# Reshaping a minibinder against a Salmonella tail fiber assembly protein

Our starting design was a 70-residue minibinder that laid its second and third helices against a helical face of its target, a tail fiber assembly protein from Salmonella enterica.

The target sequence: MSYHHGMPFDPQNTDVKETDQFGRKYATRYCTGTGQRDVFPSPIHATEAARIKAQEISVAVSQIVIVQTRLLTSPKDTELNKYLEDWRRYLLEMYDINPANAPQQVGLWPKKPTEV

The starting binder: SSDSEEEREEFIEALRELIEVAKESGNEEAAALAELALELVRKHENPEYSEPFYRPIRRMIRFIRRLLRR

Co-folded model of the target and the binder:
């Protein structure tokens, strides 16, 4: 099966399932014309945006608790303190999302912190 | 409703008290978390049936209290 760039998305023409940063599944497709894998994430509509916001607020609080607990034994760890600060910022950013006007592309949502 | 506004005010008052206690004990980490939680509660303009919002806040309050008992 082949796929060329510019073709309309066809959900039945998929060969790999991946998840985005929120655990949503979307199709990927190998393009034989370019030798590259194309990814076709579903848009995030308002109802799903509300669920994602609530989910990610809970995730952020959980991570803040975990990282604060780790800092109890390593309070001067600069990288861990930055990681905590990143999760605090993520929490505020997620709270500021209005589900009715949320970005539909997952890539435009706040980025989940990564530990260095 | 007045019940949901009363609940919001209860969270604000609890968090203000936690901030005061944390600062008096020199616990900067607990104070920062309580201030973050207070900021979130103050931004929440229509809190009726806001269980997904308040559940994380209650979890933060429980954790802050644990930090202050140490």
């Amino acid at each position: 099966m082949s796929y060329h760039h510019g073709m309309p998305f066809d959900p039945q023409n998929t060969d790999v399932k991946e998840t985005d940063q929120f655990g949503r599944k979307y199709a990927t497709r190998y393009c034989t014309g370019t030798g590259q894998r194309d990814v076709f994430p579903s848009p995030i509509h308002a109802t799903e945006a509300a669920r994602i916001k609530a989910q990610e607020i809970s995730v952020a609080v959980s991570q803040i608790v975990i990282v604060q607990t780790r800092l109890l034994t390593s309070p001067k760890d600069t990288e861990l303190n930055k990681y905590l600060e990143d999760w605090r910022r993520y929490l505020l950013e997620m709270y500021d999302i209005n589900p009715a006007n949320a970005p539909q592309q997952v890539g435009l949502w706040p980025k989940k912190p990564t530990e260095v | 409703s007045s019940d949901s506004e009363e609940e919001r005010e209860e969270f604000i008052e609890a968090l203000r008290e936690l901030i005061e206690v944390a600062k008096e004990s020199g616990n900067e980490e607990a104070a920062a978390l309580a201030e973050l939680a207070l900021e979130l509660v103050r931004k929440h303009e229509n809190p009726e049936y806001s269980e997904p919002f308040y559940r994380p806040i209650r979890r933060m309050i429980r954790f802050i209290r644990r930090l202050l008992r140490r």

On binder helix 2, L36 and L40 covered the target patch formed by R88, L91, L92 and Y95, while K43 made a salt bridge with target D96. On binder helix 3, P56, M60, F63 and L67 followed a mostly hydrophobic stripe from target I57 to L72.

Keep in mind that every structure and outcome here came from comparing computed interfaces, with nothing measured.

## 1. Positions 56 and 67

The first mutant changed P to I at position 56 and L to I at position 67. It was predicted to impair binding severely. Binder P56 had rested on target I57 and V61, and binder L67 on target L72, but the mutant could not be placed reliably. Both sites stayed nonpolar, so shape may have been the problem.

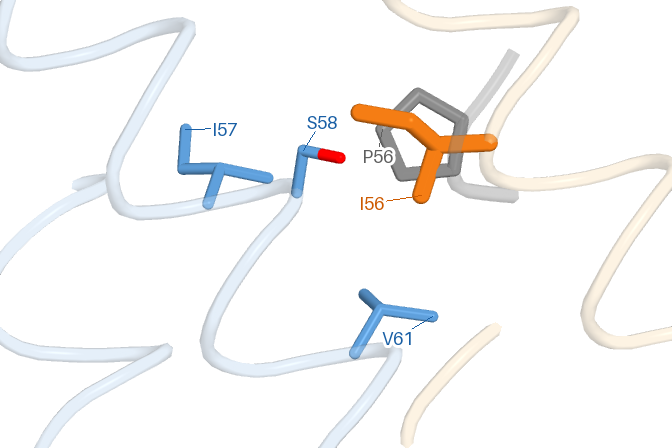
P to I at position 56 near target I57, S58 and V61, with the old side chain gray, the new one orange and target residues blue. Only one of the repeated predictions is pictured each time, with dashes for its possible hydrogen bonds; the description keeps to bonds found in a majority of the models.

## 2. Positions 36 and 53

Next came L to R at position 36 and F to S at position 53. Predicted affinity was far lower, and no dependable binding mode emerged. Binder L36 had covered target R88, L91 and L92, while binder F53 met target Y95. Both substitutions plausibly sacrificed hydrophobic packing, and the arginine may also have repelled target R88.

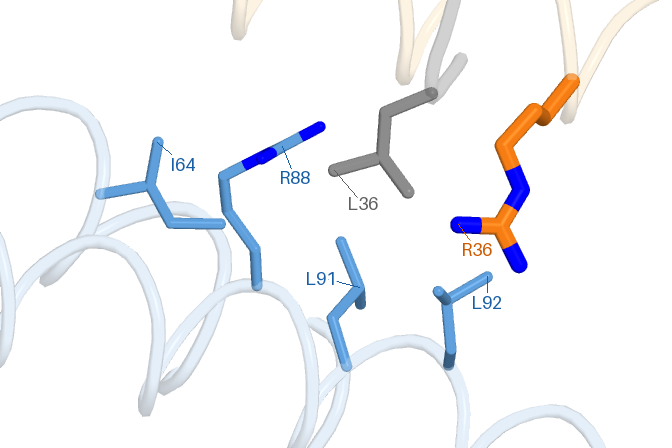
L to R at position 36, overlaid on the earlier pose beside target R88, L91 and L92.

## 3. Positions 40 and 56

With L to V at position 40 and P to I at position 56, the binder underperformed badly in silico, and its placement became uncertain. Valine may have been too short to reach target L91 and Y95 as leucine had, although the isoleucine could equally have been responsible.

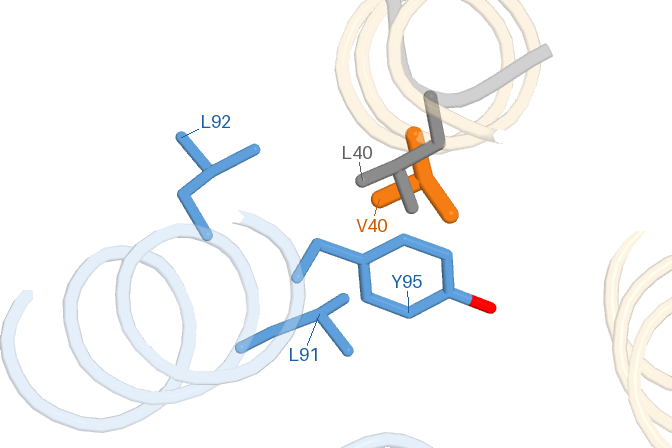
L to V at position 40, with target L91, L92 and Y95.

## 4. Positions 36 and 66

Changing L to K at position 36 and R to Q at position 66 was predicted to be highly damaging, leaving no trustworthy complex. Binder R66 had only grazed target V65 and T69, so the likelier cause was again a positive charge replacing leucine beside target R88.

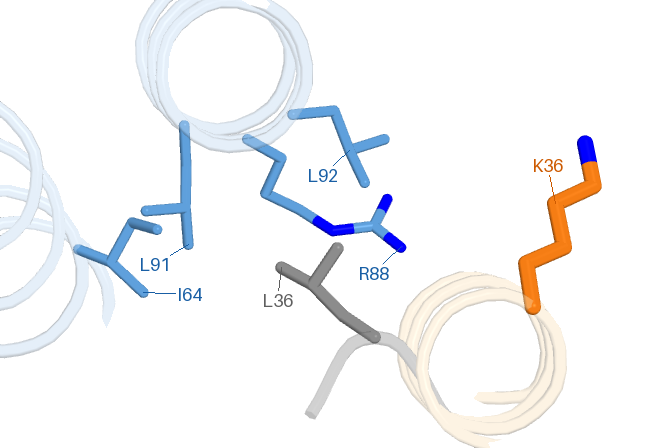
L to K at position 36, overlaid on the earlier pose beside target R88, L91 and L92.

## 5. Positions 33 and 63

This mutant combined L to D at position 33 with F to I at position 63. Predicted affinity fell steeply. Binder L33 had brushed target I64 and Q68, and binder F63 had lain against target V65 and Q68. The mutant's placement was unreliable, and the new charge and lost ring could not be judged separately.

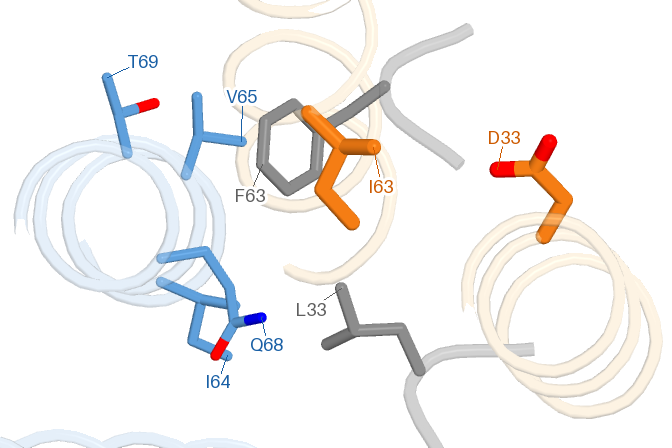
L to D at position 33 and F to I at position 63, overlaid on the earlier pose near target I64, V65 and Q68.

## 6. Positions 39 and 56

E to Q at position 39 arrived with P to V at position 56. The pair was predicted to impair binding greatly, with no convincing pose. Binder E39 had leaned on target L92. One possible cause was valine, which, like isoleucine, branches close to the backbone and may have fitted proline's site poorly.

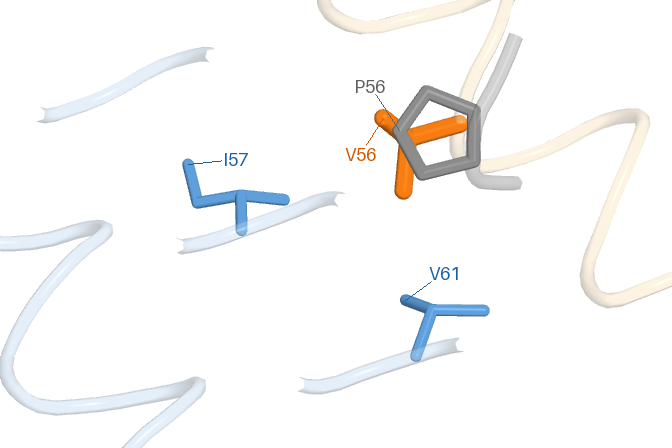
P to V at position 56, facing target I57 and V61.

## 7. Positions 43 and 70

What about K to E at position 43 and R to Y at position 70? This mutant heavily underperformed in silico and found no reliable position. Reversing the charge probably turned the salt bridge with target D96 into a repulsion, though tyrosine near target L72 may have contributed.

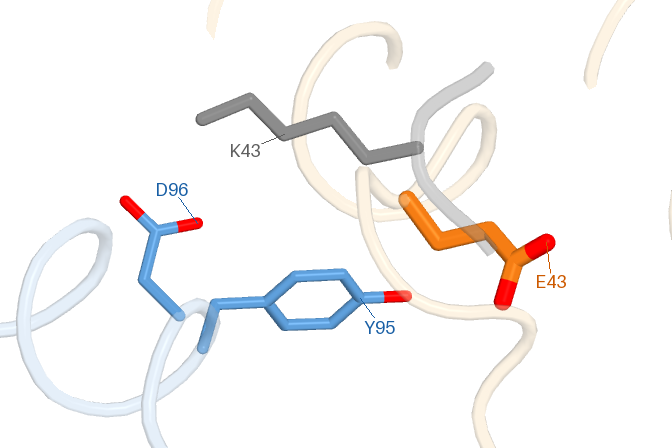
K to E at position 43, beside target Y95 and D96.

## 8. Positions 11 and 70

Still on the starting design, we come to F to Q at position 11 and R to Q at position 70. Predicted affinity was higher, and this became the current lead.

The contacts did not readily explain why. Binder position 11 had no lasting target contact before or after, and Q70 only skimmed target L72, where arginine had packed. Elsewhere, binder F53 gained target I57, while binder L36 lost target L91 and binder K43 lost a backbone hydrogen bond with target Y95.

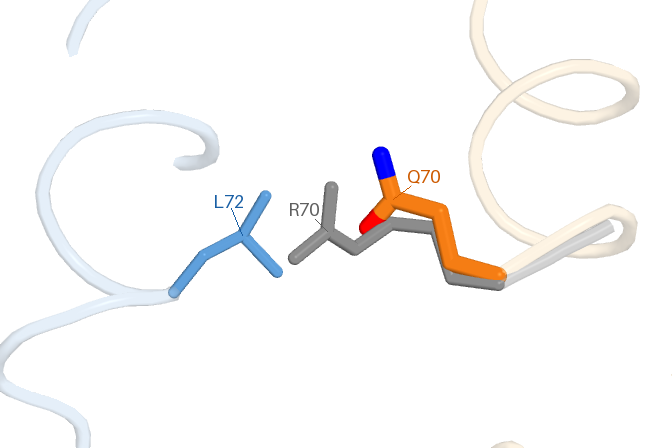
R to Q at position 70, next to target L72.

## 9. Positions 60 and 66

The current lead then received M to L at position 60 and R to I at position 66. Together they were predicted to improve binding greatly, and both were carried forward.

Binder M60 had touched target V61 and L91, whereas leucine kept only V61. Position 66 made no persistent contact either way. Perhaps the less flexible leucine steadied the interface, but no new contact accounted for the gain, and neither substitution was tested alone.

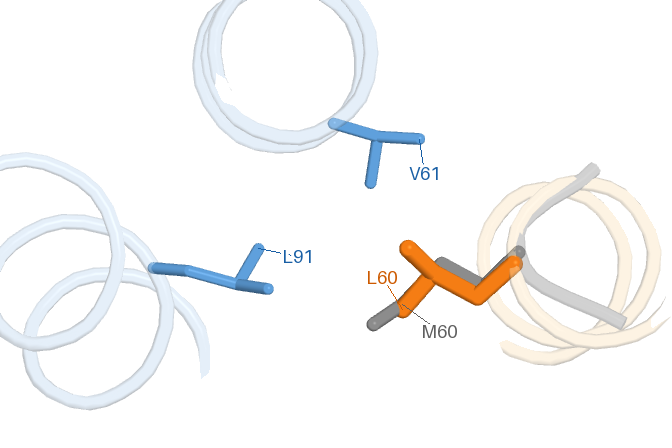
M to L at position 60, with target V61 and L91.

## 10. Positions 39 and 56

A mutant with E to R at position 39 and P to N at position 56 underperformed the current lead by a wide margin in silico. Binder position 39 still just grazed target L92. Asparagine extended proline's packing from target I57 to S58 and V61, but binder F53 lost a backbone hydrogen bond with target Y95. Notice that touching more residues did not guarantee a better prediction.

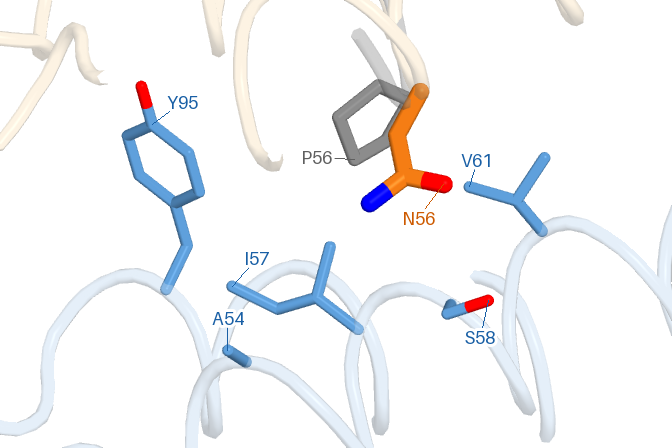
P to N at position 56, among target A54, I57, S58, V61 and Y95.

## 11. Positions 44 and 56

P to N at position 56 returned, now with H to R at position 44. Predicted affinity was lower. Binder H44 had packed against target Y95 and hydrogen-bonded to its backbone, while arginine hardly reached it. The polar asparagine may also have been a poor match for target I57 and V61.

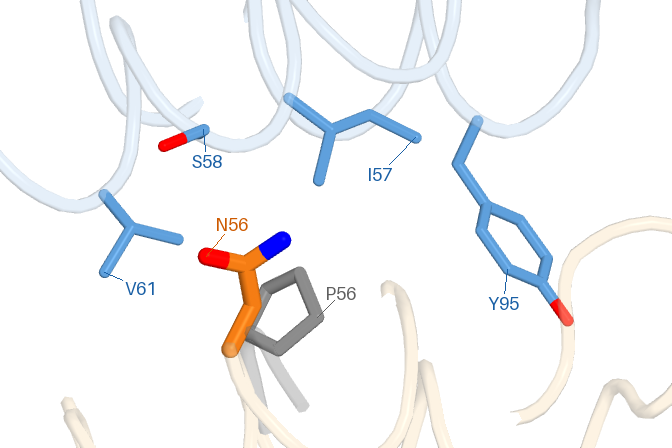
P to N at position 56, near target I57, S58, V61 and Y95.

## 12. Positions 45 and 63

E to D at position 45 and F to M at position 63 were predicted to be tolerated, with essentially no change, so the current lead stayed. Binder position 45 had no steady target partner. Methionine preserved the packing on target V65 and Q68, suggesting that an aromatic ring was not essential there.

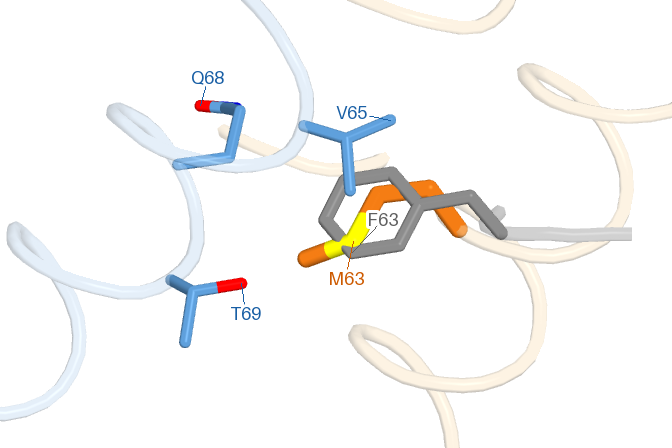
F to M at position 63, against target V65, Q68 and T69.

## 13. Positions 59 and 60

Here the substitutions were R to L at position 59 and L to I at position 60. They were predicted to be very damaging. Binder R59 had hydrogen-bonded to target S58 and S62, which a leucine side chain cannot do. Since binder I60 still packed against target V61, those lost bonds seemed the likelier cause.

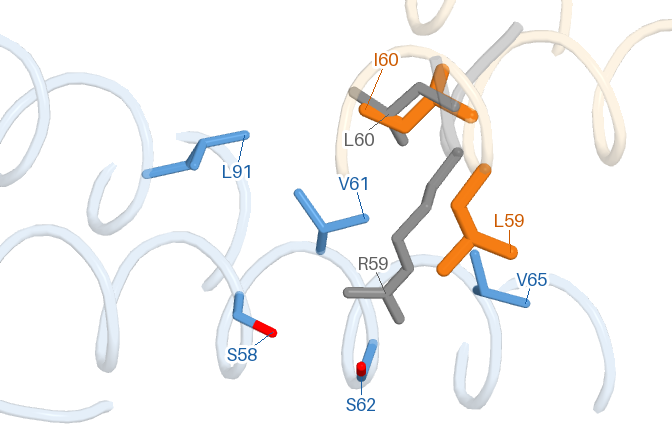
R to L at position 59 and L to I at position 60, with target S58, V61 and S62.

## 14. Positions 29 and 33

Now consider E to N at position 29 with L to D at position 33. This mutant outperformed the current lead in silico and replaced it.

Binder E29 had scarcely met target Q68. Asparagine hydrogen-bonded with target Q68, N81 and R88 and packed against L84. Binder D33 traded leucine's contact with target I64 for a hydrogen bond to Q68 and a salt bridge with R88. This polar network probably outweighed the contacts that binder H44 and F53 lost with target Y95. The same aspartate had appeared in mutant 5, so the accompanying residues evidently mattered.

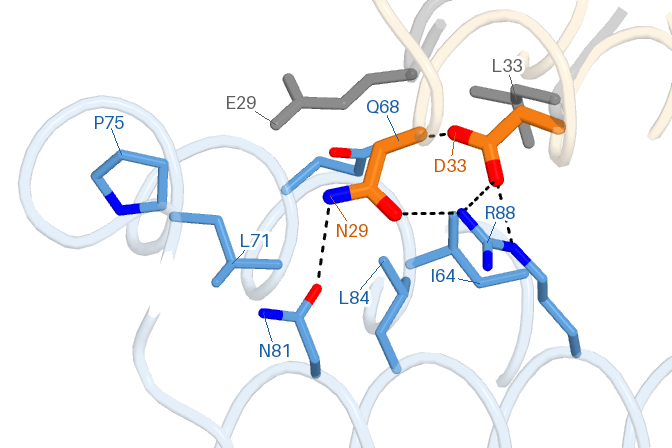
E to N at position 29 and L to D at position 33, with target I64, Q68, N81, L84 and R88.

## 15. Positions 30 and 36

After A to G at position 30 and L to A at position 36, predicted affinity was much lower, and the binding mode was unresolved. Alanine was probably too small to cover target R88, L91 and L92. Glycine, at a site that had only brushed target Q68, may have loosened binder helix 2.

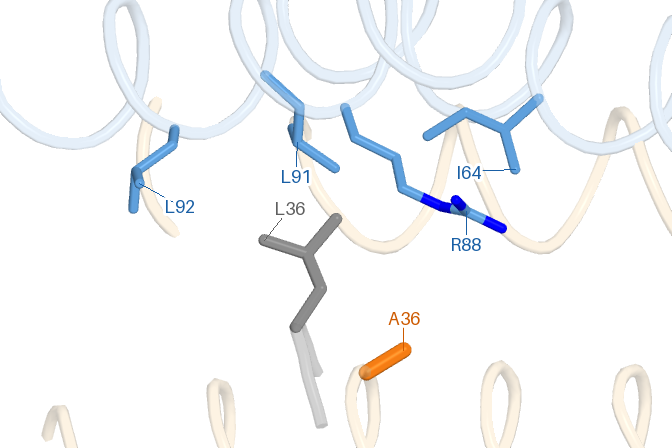
L to A at position 36, overlaid on the earlier pose beside target R88, L91 and L92.

## 16. Positions 30 and 53

Pairing A to M at position 30 with F to I at position 53 was predicted to impair binding sharply, and no credible pose remained. Binder F53 had by now nestled among target A50, K53, A54, I57 and P99. Isoleucine may have filled that site poorly, or methionine may have crowded target Q68.

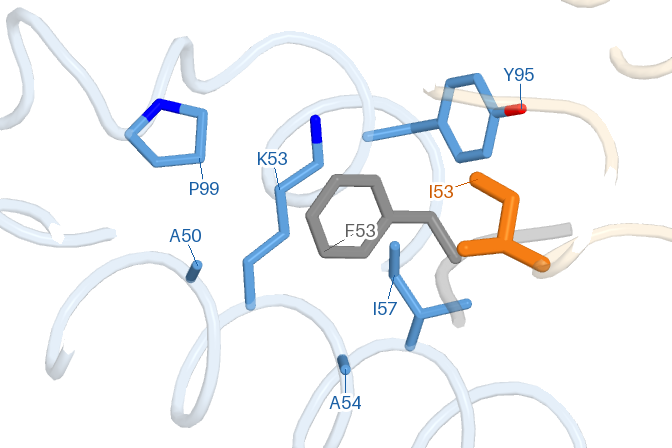
F to I at position 53, overlaid on the earlier pose among target A50, K53, A54, I57 and P99.

## 17. Positions 29 and 52

N to S at position 29 came with P to W at position 52. The mutant strongly underperformed in silico. Serine kept hydrogen bonds to target Q68 and R88 but lost N81 and L84, perhaps through its shorter reach. Tryptophan found no steady partner where proline had grazed target A54. The binder also shifted, and its F53 lost target A50 and K53.

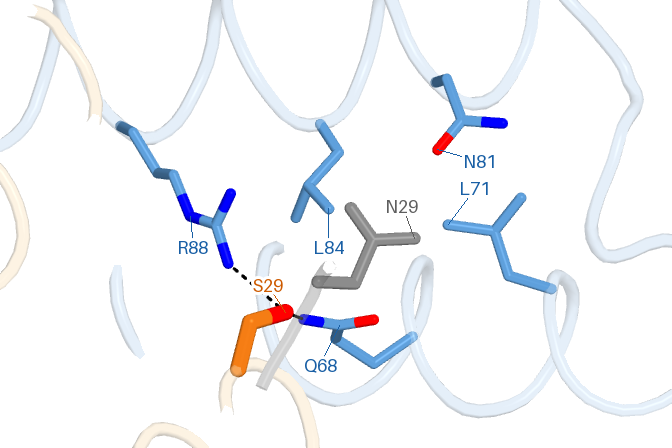
N to S at position 29, with target Q68, N81, L84 and R88.

## 18. Positions 29 and 32

N to Y at position 29 and A to Y at position 32 were predicted to be severely damaging, and the binder could not be positioned with confidence. Binder A32 had lightly touched target R88, so either bulky ring could have disrupted the polar network around that arginine.

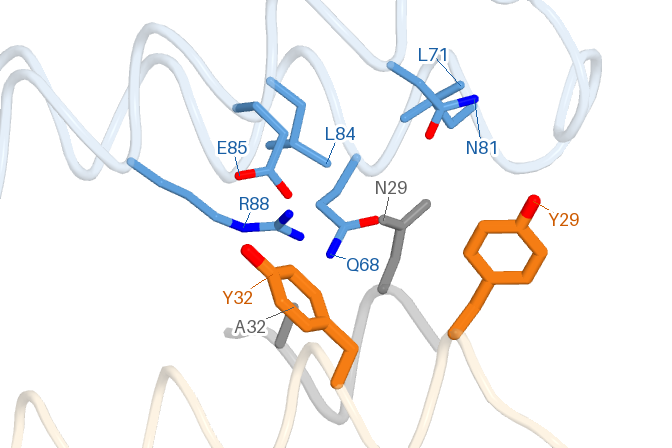
N to Y at position 29 and A to Y at position 32, overlaid on the earlier pose near target Q68, N81 and R88.

## What this target wants from a binder

The best design was mutant 14: SSDSEEEREEQIEALRELIEVAKESGNENAAADAELALELVRKHENPEYSEPFYRPIRRLIRFIRILLRQ

It carried Q11, N29, D33, L60, I66 and Q70. Its interface was modelled confidently, and its predicted affinity was far higher than the starting design's.

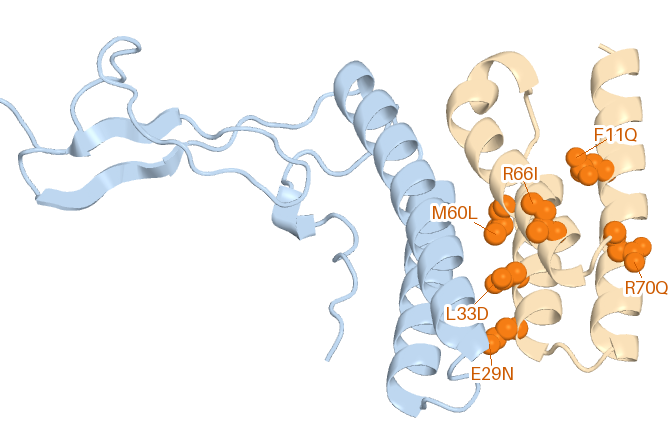
The final complex, with the target pale blue, the binder pale orange and side chains that differ from the start as orange spheres.

Because substitutions came in pairs, the lessons for single positions are inferences. On binder helix 2, the predictions favored compact polar residues, N29 and D33, facing target Q68 and R88. They also favored leucines at 36 and 40 over target L91, L92 and Y95, and a positive K43 opposite target D96.

On binder helix 3, they favored an aromatic F53 and a compact P56 around target I57, a hydrogen-bonding R59 at target S58 and S62, and L60 on target V61. Either phenylalanine or methionine served at position 63, against target V65 and Q68. Binder I57, never varied, added packing on target L91 and Y95.

The predictions argued against positive or tiny side chains at binder position 36, a negative charge at 43, replacing F53, P56 or R59, and bulky rings at 29 and 32.